# Mutations in a minibinder against a Lachnospiraceae DUF177 protein

The target is a DUF177 domain-containing protein from Lachnospiraceae.

Target sequence: MLINLTELLSNVGYTKTFQTDILLNVYESNIGTYDIVDKQPLELIITNIAKNKLTISGEVDLTFNIPCDRCLEDVKTNIRFSIEKSIDMSDDVSDEVKELEEQDYINGYNLDVDKLVYDEILINFPSKTICKEACKGLCMKCGANLNISECNCDRHVLDPRMAAIQDIYNNYKEV

Starting minibinder sequence: GFHHLSEKEKEALIKFMRYMQVRLEKRIKRLERKAKTKKDRRKLRIAKFIYDFVIAMYFYVKRLL

The predicted pose of the binder on its target:
Amino acid sequence: MLINLTELLSNVGYTKTFQTDILLNVYESNIGTYDIVDKQPLELIITNIAKNKLTISGEVDLTFNIPCDRCLEDVKTNIRFSIEKSIDMSDDVSDEVKELEEQDYINGYNLDVDKLVYDEILINFPSKTICKEACKGLCMKCGANLNISECNCDRHVLDPRMAAIQDIYNNYKEV
Amino acid sequence: GFHHLSEKEKEALIKFMRYMQVRLEKRIKRLERKAKTKKDRRKLRIAKFIYDFVIAMYFYVKRLL
């Protein structure tokens, strides 16, 4: 969704509230792809605090399906965070400063709500997602979800260093 | 490795790695649009290398959680 900022930029000290919707349905990144299964409306409060200087604030409330870190079953995960941004749209701001600010959610006099939210999702993403505290995870040999089934695999795996030593010993002994 | 870090320290490191990911993705995109000189292409290669390291470290630390 695009928000036009021209009226705000013309009136120093002006504050405007925008009722917006987040149009993202899937979050795609190099760390994973996650479905967005519920989205609350996003109210953006934008203030012209000085000539060509805006502040943006809002509260984001999204629900994702995130695979459990131990068993890979999808976990409905609610993510809530605040957006707090300051923007300088002055023509005299150097290209080097604009590069450091990384403001790709601004194009001309338009604010792209989805791009703004996209950046903030990654920063606010949960460090760990577990379906339940007692999650048994996957069998390290066959990949079975141990919360819903059992397998006959021997899950008492040796320390990798000890396993390597044992392999060397077994190979030596048979020579 | 990172196995001696507390859970809280590992979570802080994950958050830092995500922040770095955002910054580096934007820097790489900008350099790809503007890279015209041999010096600019070197900057792009360095940024991509650091980005790949950050992603690898993210998954490594996340596995330890």

All structures and binding effects described here come from computation rather than measurement.

1. Computationally, the variant carrying K62F and L65Y binds less favorably than the starting design, which serves as the initial baseline. In the baseline, binder Lys62 on helix 2 forms a salt bridge with target Asp69 and hydrogen-bonds to the backbone of target Ser127. The binder's terminal Leu65 rests against target Ser127 and Lys128. With aromatic rings at both positions, the binder cannot be placed reliably. Phenylalanine can make neither of the lysine's polar contacts, a plausible cause, although L65Y may contribute. Neither mutation is kept.

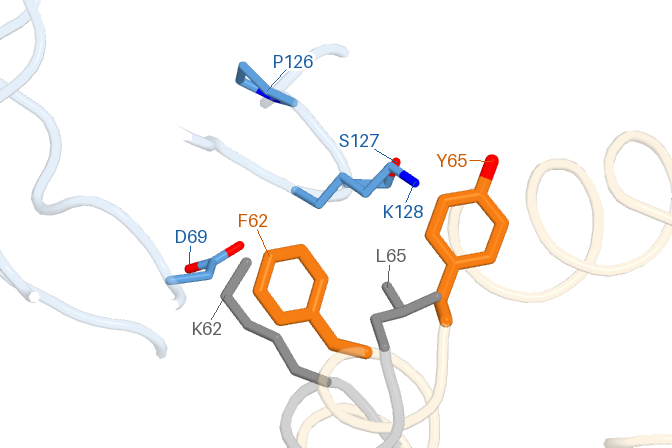
K62F and L65Y near target Asp69, Ser127 and Lys128, with old side chains in gray, new ones in orange and target residues in blue. These views use one predicted model apiece and draw its polar contacts as dashes; the text follows the consensus of the predictions, so the two can differ.

2. Predicted affinity after E11H and R18Q, both on helix 1, stands far above that of the baseline. Binder Glu11 only leans on target Ser127, whereas His11 also hydrogen-bonds to it and reaches target Lys128. Binder Arg18 bonds to the target backbone at Phe125 and Pro126; Gln18 does so at Leu122 and Phe125, while staying against Leu122. Binder Lys15 also gains bonds to the target backbone at Ile123 and Phe125. A neutral amide can both donate and accept hydrogen bonds, which may suit this exposed backbone, but the gain belongs to the pair. Both mutations enter the baseline.

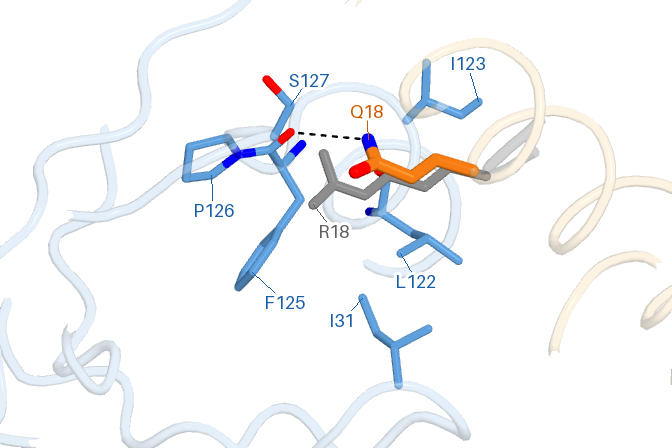
R18Q beside target Leu122, Phe125 and Pro126.

3. With Q21L and V22T in place on helix 1, the binder is predicted to outperform the baseline. Binder Leu21 keeps the contact that Gln21 makes with target Leu122, now pairing two nonpolar side chains. Binder Thr22 meets only target Ile123, where Val22 also meets target Asp119 and Leu122. Binder Glu25 gains a hydrogen bond to target Tyr118, while salt bridges to target Asp95, Glu99 and Asp104 disappear. The nonpolar match and the new bond may outweigh those losses. Both mutations are carried forward.

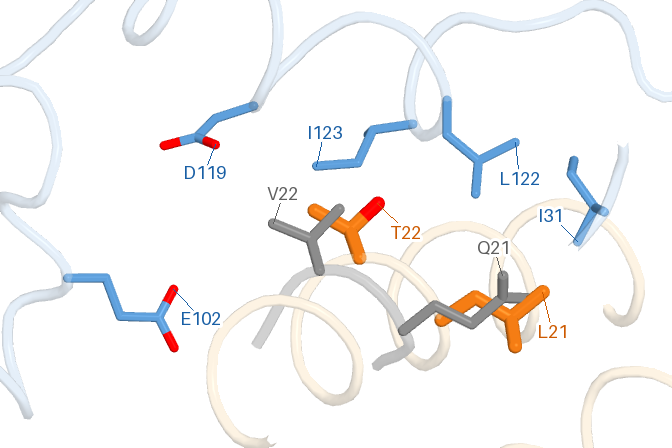
Q21L and V22T near target Asp119, Leu122 and Ile123.

4. In terms of binding, Q18L and F59W are expected to make the variant far inferior to the baseline. Binder Leu18 still touches target Leu122, but its hydrocarbon side chain cannot replace the glutamine's bonds to the target backbone. On helix 2, binder Trp59 lies against target Ile31 as Phe59 does. The hydrogen bonds from binder Lys15 to target Ile123 and from binder Glu25 to target Tyr118 are also lost. Erosion of this polar network probably matters, though the bulk of tryptophan may too. The baseline is unchanged.

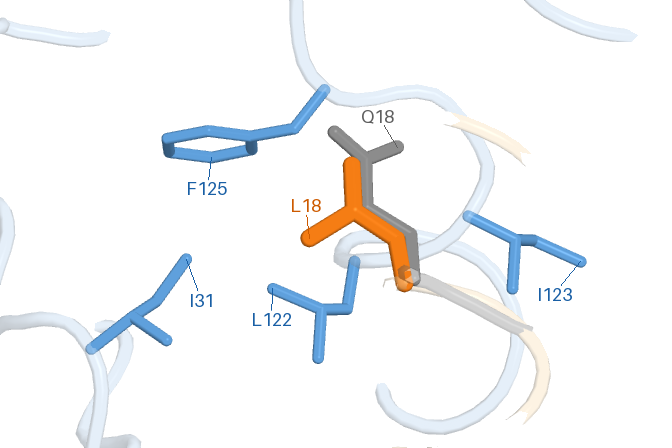
Q18L near target Leu122, Ile123 and Phe125, with the old binder laid onto the new pose.

5. The variant carrying I14H and Q18R is computed to bind less favorably than the baseline. On helix 1, binder His14 keeps the contact of Ile14 with target Ser127 and adds a hydrogen bond. Binder Arg18 retains the glutamine's backbone bonds and adds others to target Ile123 and Ser127. However, binder His11 loses its hold on target Ser127 and Lys128. The new residues may compete with it for the same stretch of target, so extra bonds need not bring a net gain. The pair is discarded.

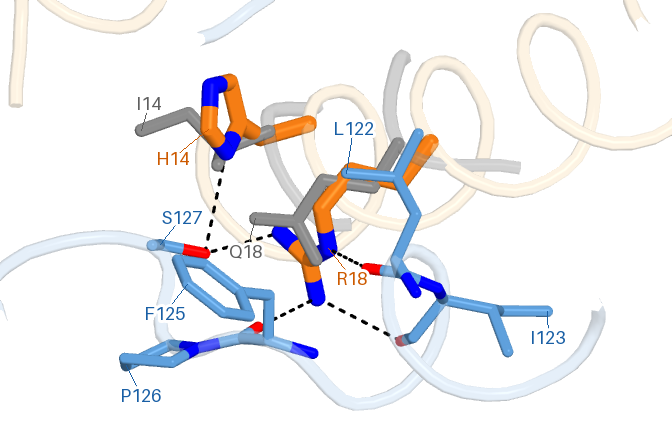
I14H and Q18R near target Leu122, Ile123, Phe125 and Ser127.

6. Modelled affinity after Q18K and Y19V falls far below that of the baseline. Binder Tyr19 only grazes target Ile123, whereas binder Gln18 bonds directly to the target backbone. The variant has no dependable bound arrangement, so its contacts cannot be read. The result is consistent with a preference for glutamine at position 18, without excluding an effect of Y19V. Neither mutation is retained.

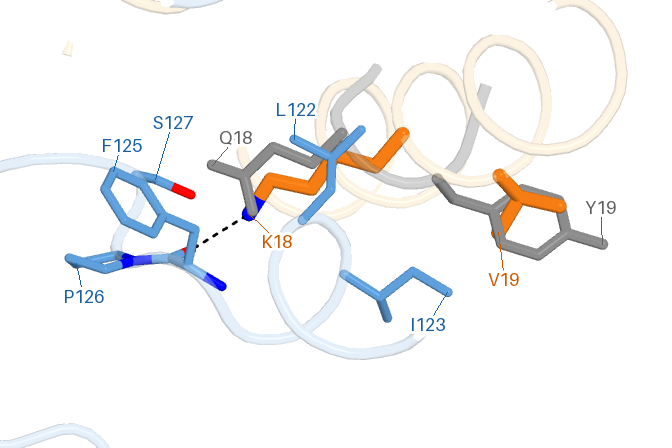
Q18K and Y19V near target Leu122, Ile123 and Phe125.

7. With Y51N and I55S on helix 2, the binder outperforms the baseline in the predictions. Binder Tyr51 lies against target Asn30 and hydrogen-bonds to it, while binder Ile55 skims target Asn30 and Ile31. Their smaller, polar replacements make only marginal contact, and the binder shifts. Binder Leu21 moves from target Leu122 to Ile31, and binder Glu25 gains contact with target Ser29 and a bond to the backbone of target Asn30. Binder Gln18 gives up its bond to target Leu122. Less bulk on helix 2 may let helix 1 settle against this loop. Both mutations join the baseline.

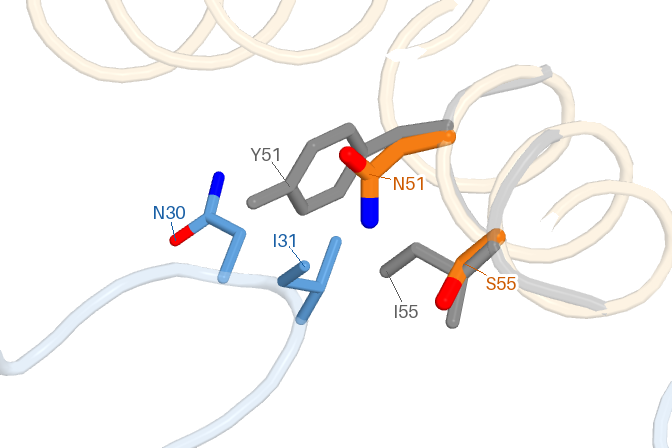
Y51N and I55S beside target Asn30 and Ile31, with the old binder laid onto the new pose.

8. L21A and L65F are predicted to make the binder inferior to the baseline. Binder Ala21 still meets target Ile31, but offers less nonpolar surface than leucine. Binder Phe65 keeps the contact of Leu65 with target Lys128 and loses that with target Ser127. The binder moves, and its Gln18 and Glu25 lose their bonds to the target backbone. The two leucines may therefore help position polar contacts elsewhere, and both stay.

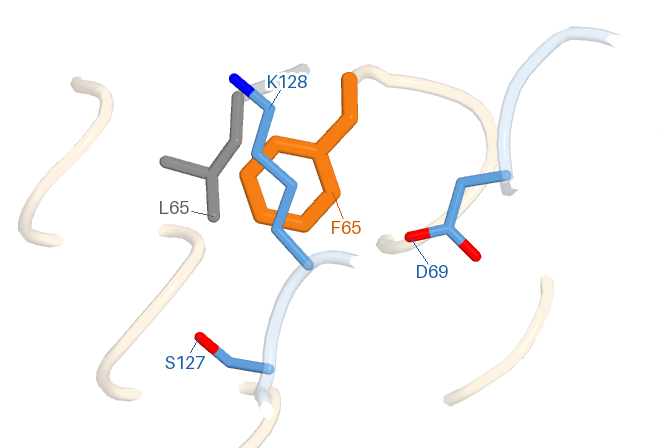
L65F near target Asp69, Ser127 and Lys128.

9. Computationally, the variant with R30Q and F59L binds less well than the baseline. Binder position 30, on helix 1, only brushes target Glu99 in either form. Binder Leu59 loses the contact of Phe59 with target Ile31, although its backbone bonds to target Arg161. Binder Asn51 gains a bond to target Asn30, while binder Glu25 leaves target Ser29. Reduced cover of the hydrophobic target Ile31 is a likely cost. The baseline stands.

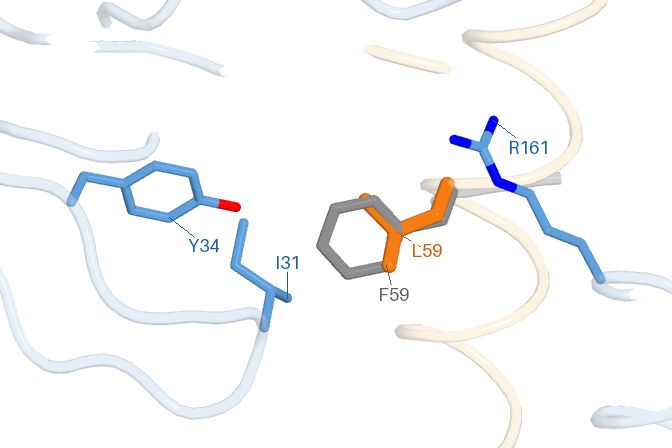
F59L near target Ile31, Tyr34 and Arg161.

10. Expected affinity after E25Y and L65Y lies below that of the baseline. Binder Glu25 hydrogen-bonds to target Tyr118 and to the backbone of target Asn30; Tyr25 touches both but bonds to neither. Binder Tyr65, like Phe65 earlier, retains target Lys128 and lets go of Ser127. The binder shifts and picks up other polar contacts, including a salt bridge from its Arg30 to target Glu99, but these apparently do not compensate. Both mutations are dropped.

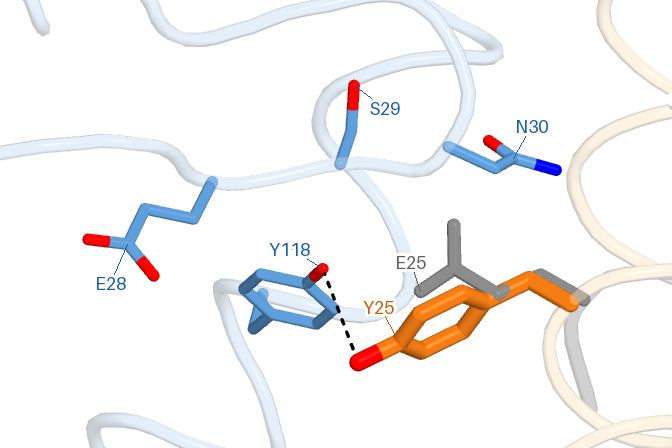
E25Y beside target Ser29, Asn30 and Tyr118.

11. With I28L and F49Y in place, the binder is predicted to underperform the baseline. Binder residue 28, on helix 1, has only glancing contact with target Asn30 before and after, and binder residue 49, on helix 2, has no persistent target contact. Binder Gln18 even regains its bond to target Leu122. The contacts do not explain this result, and the variant is set aside.

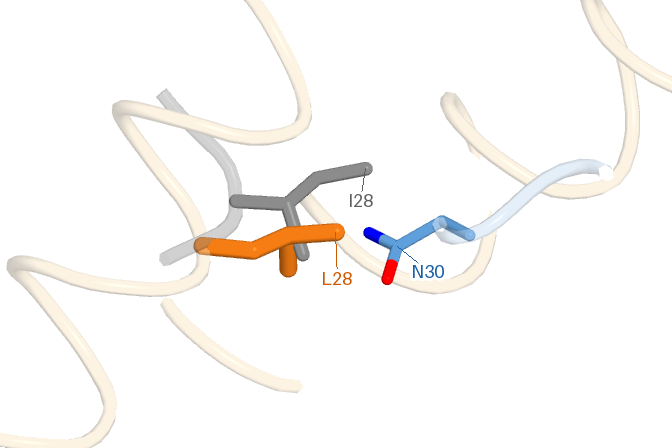
I28L beside target Asn30.

12. For binding the target, E25A and Y58G are computed to be far inferior to the baseline. Alanine removes the carboxylate that links binder position 25 to target Asn30 and Tyr118. Glycine removes the binder ring that rests on target Ile31, and its flexibility may also weaken helix 2. No reliable complex emerges, and either mutation could be responsible. Neither is adopted.

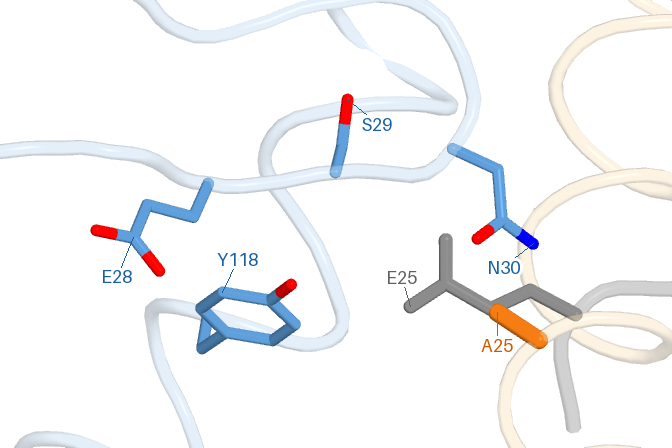
E25A near target Ser29, Asn30 and Tyr118.

13. In the model, the variant carrying K34H and Y58I binds far less favorably than the baseline. Binder Lys34, on helix 1, forms a salt bridge with target Glu99, whereas His34 makes no lasting contact. Binder Ile58 scarcely reaches target Ile31, against which Tyr58 sits. The binder shifts, and its Leu21 and Phe59 also leave that residue. Hydrophobicity alone may be insufficient at position 58 without the ring's reach, although the lost salt bridge confounds this reading. The baseline is retained.

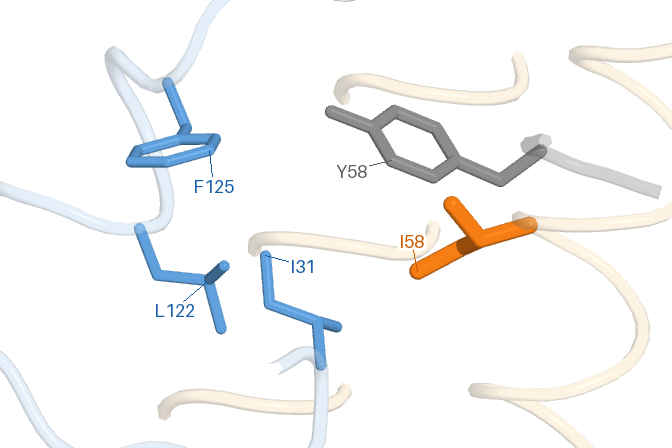
Y58I near target Ile31, Leu122 and Phe125.

14. Predicted affinity after Q18M and Y58H stands far below that of the baseline, and the binder's placement is uncertain. Methionine lacks the amide with which binder Gln18 bonds to the backbone of target Phe125. Histidine offers target Ile31 a smaller, more polar ring than binder Tyr58. Both are plausible costs, in line with earlier variants at these positions, and neither mutation is kept.

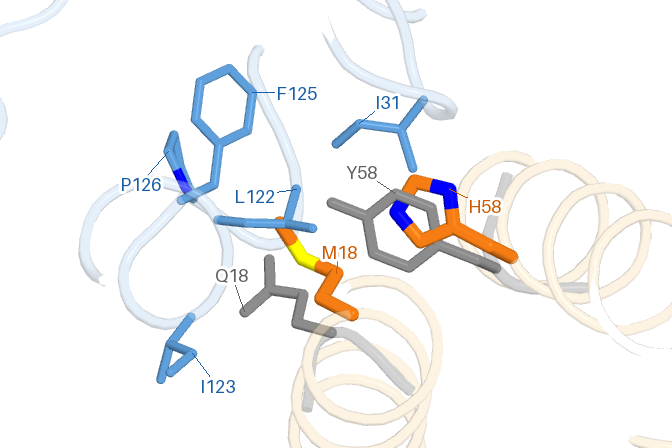
Q18M and Y58H near target Ile31, Leu122 and Phe125.

15. With I28S and K62N, the binder is expected to underperform the baseline by a wide margin. Binder Ile28 is peripheral to the interface, but binder Lys62 pairs with target Asp69 and bonds to the target backbone at Pro126 and Ser127. Asparagine is uncharged and probably too short to span these partners. The variant yields no trustworthy pose to confirm this, and serine could also weaken helix 1. The pair is rejected.

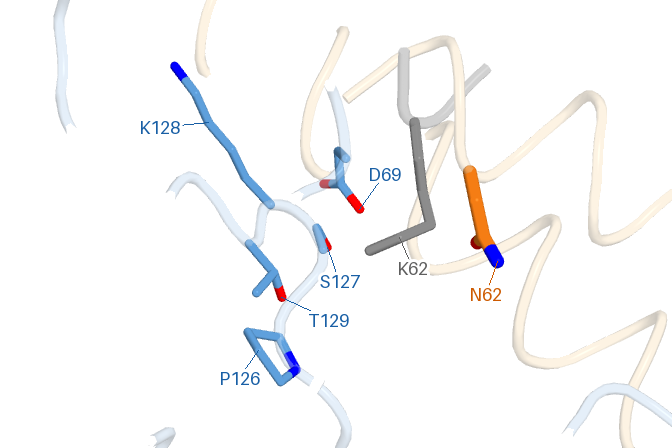
K62N near target Asp69, Pro126 and Ser127, with the variant laid onto the earlier design's pose.

16. F59I and K62L are predicted to leave the binder far inferior to the baseline. Binder Ile59 loses the contact of Phe59 with target Ile31. Binder Leu62 stays just within reach of target Asp69 and Ser127 but makes none of the lysine's polar bonds. The binder shifts, breaking the links from its Glu25 to the backbone of target Asn30 and from its Lys34 to target Glu99. Loss of the ring and loss of the charge may both contribute. The baseline is unchanged.

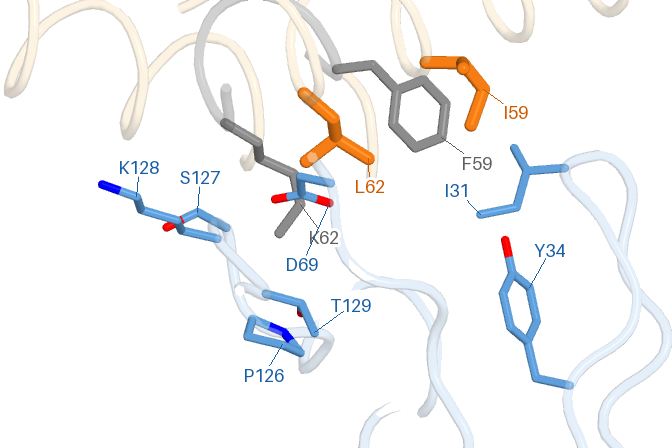
F59I and K62L near target Ile31, Asp69, Pro126 and Ser127.

The best design overall is variant 7, which carries E11H, R18Q, Q21L, V22T, Y51N and I55S. It is predicted to bind far better than the starting design, and its interface is modelled with confidence.

Final sequence: GFHHLSEKEKHALIKFMQYMLTRLEKRIKRLERKAKTKKDRRKLRIAKFINDFVSAMYFYVKRLL

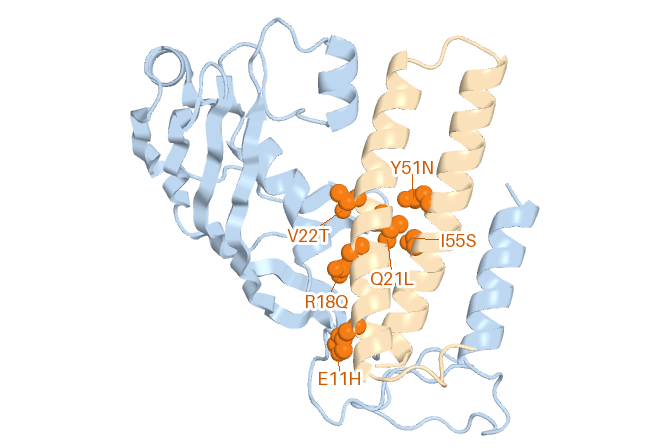
The final complex, with the target in pale blue, the binder in pale orange and side chains that differ from the start as orange spheres.

Because every variant carries two mutations, preferences at single positions remain inferences. Along the target segment from Leu122 to Lys128, the predictions favor polar binder side chains that satisfy exposed hydrogen-bonding groups. Binder Gln18 and Lys15 engage the backbone of target Phe125, binder His11 engages target Ser127, and binder Lys62 ties the same segment to target Asp69. Binder Ile14 and Leu65 add aliphatic packing alongside.

Around target Ile31, the predictions favor a hydrophobic cluster of binder Leu21 and the aromatic Tyr58 and Phe59, with small polar residues at binder positions 51 and 55. Binder Glu25 supplies an acceptor for target Tyr118 and the Asn30 backbone. Basic binder residues Arg23, Lys26 and Lys34 complement the target's acidic Glu99, Glu102 and Asp119.

The predictions disfavor variants that place nonpolar or basic residues at binder position 18, remove the charge at 25 or 62, replace the rings at 58 or 59, or put an aromatic residue at 65. New contacts elsewhere do not appear to make up for disturbing these positions.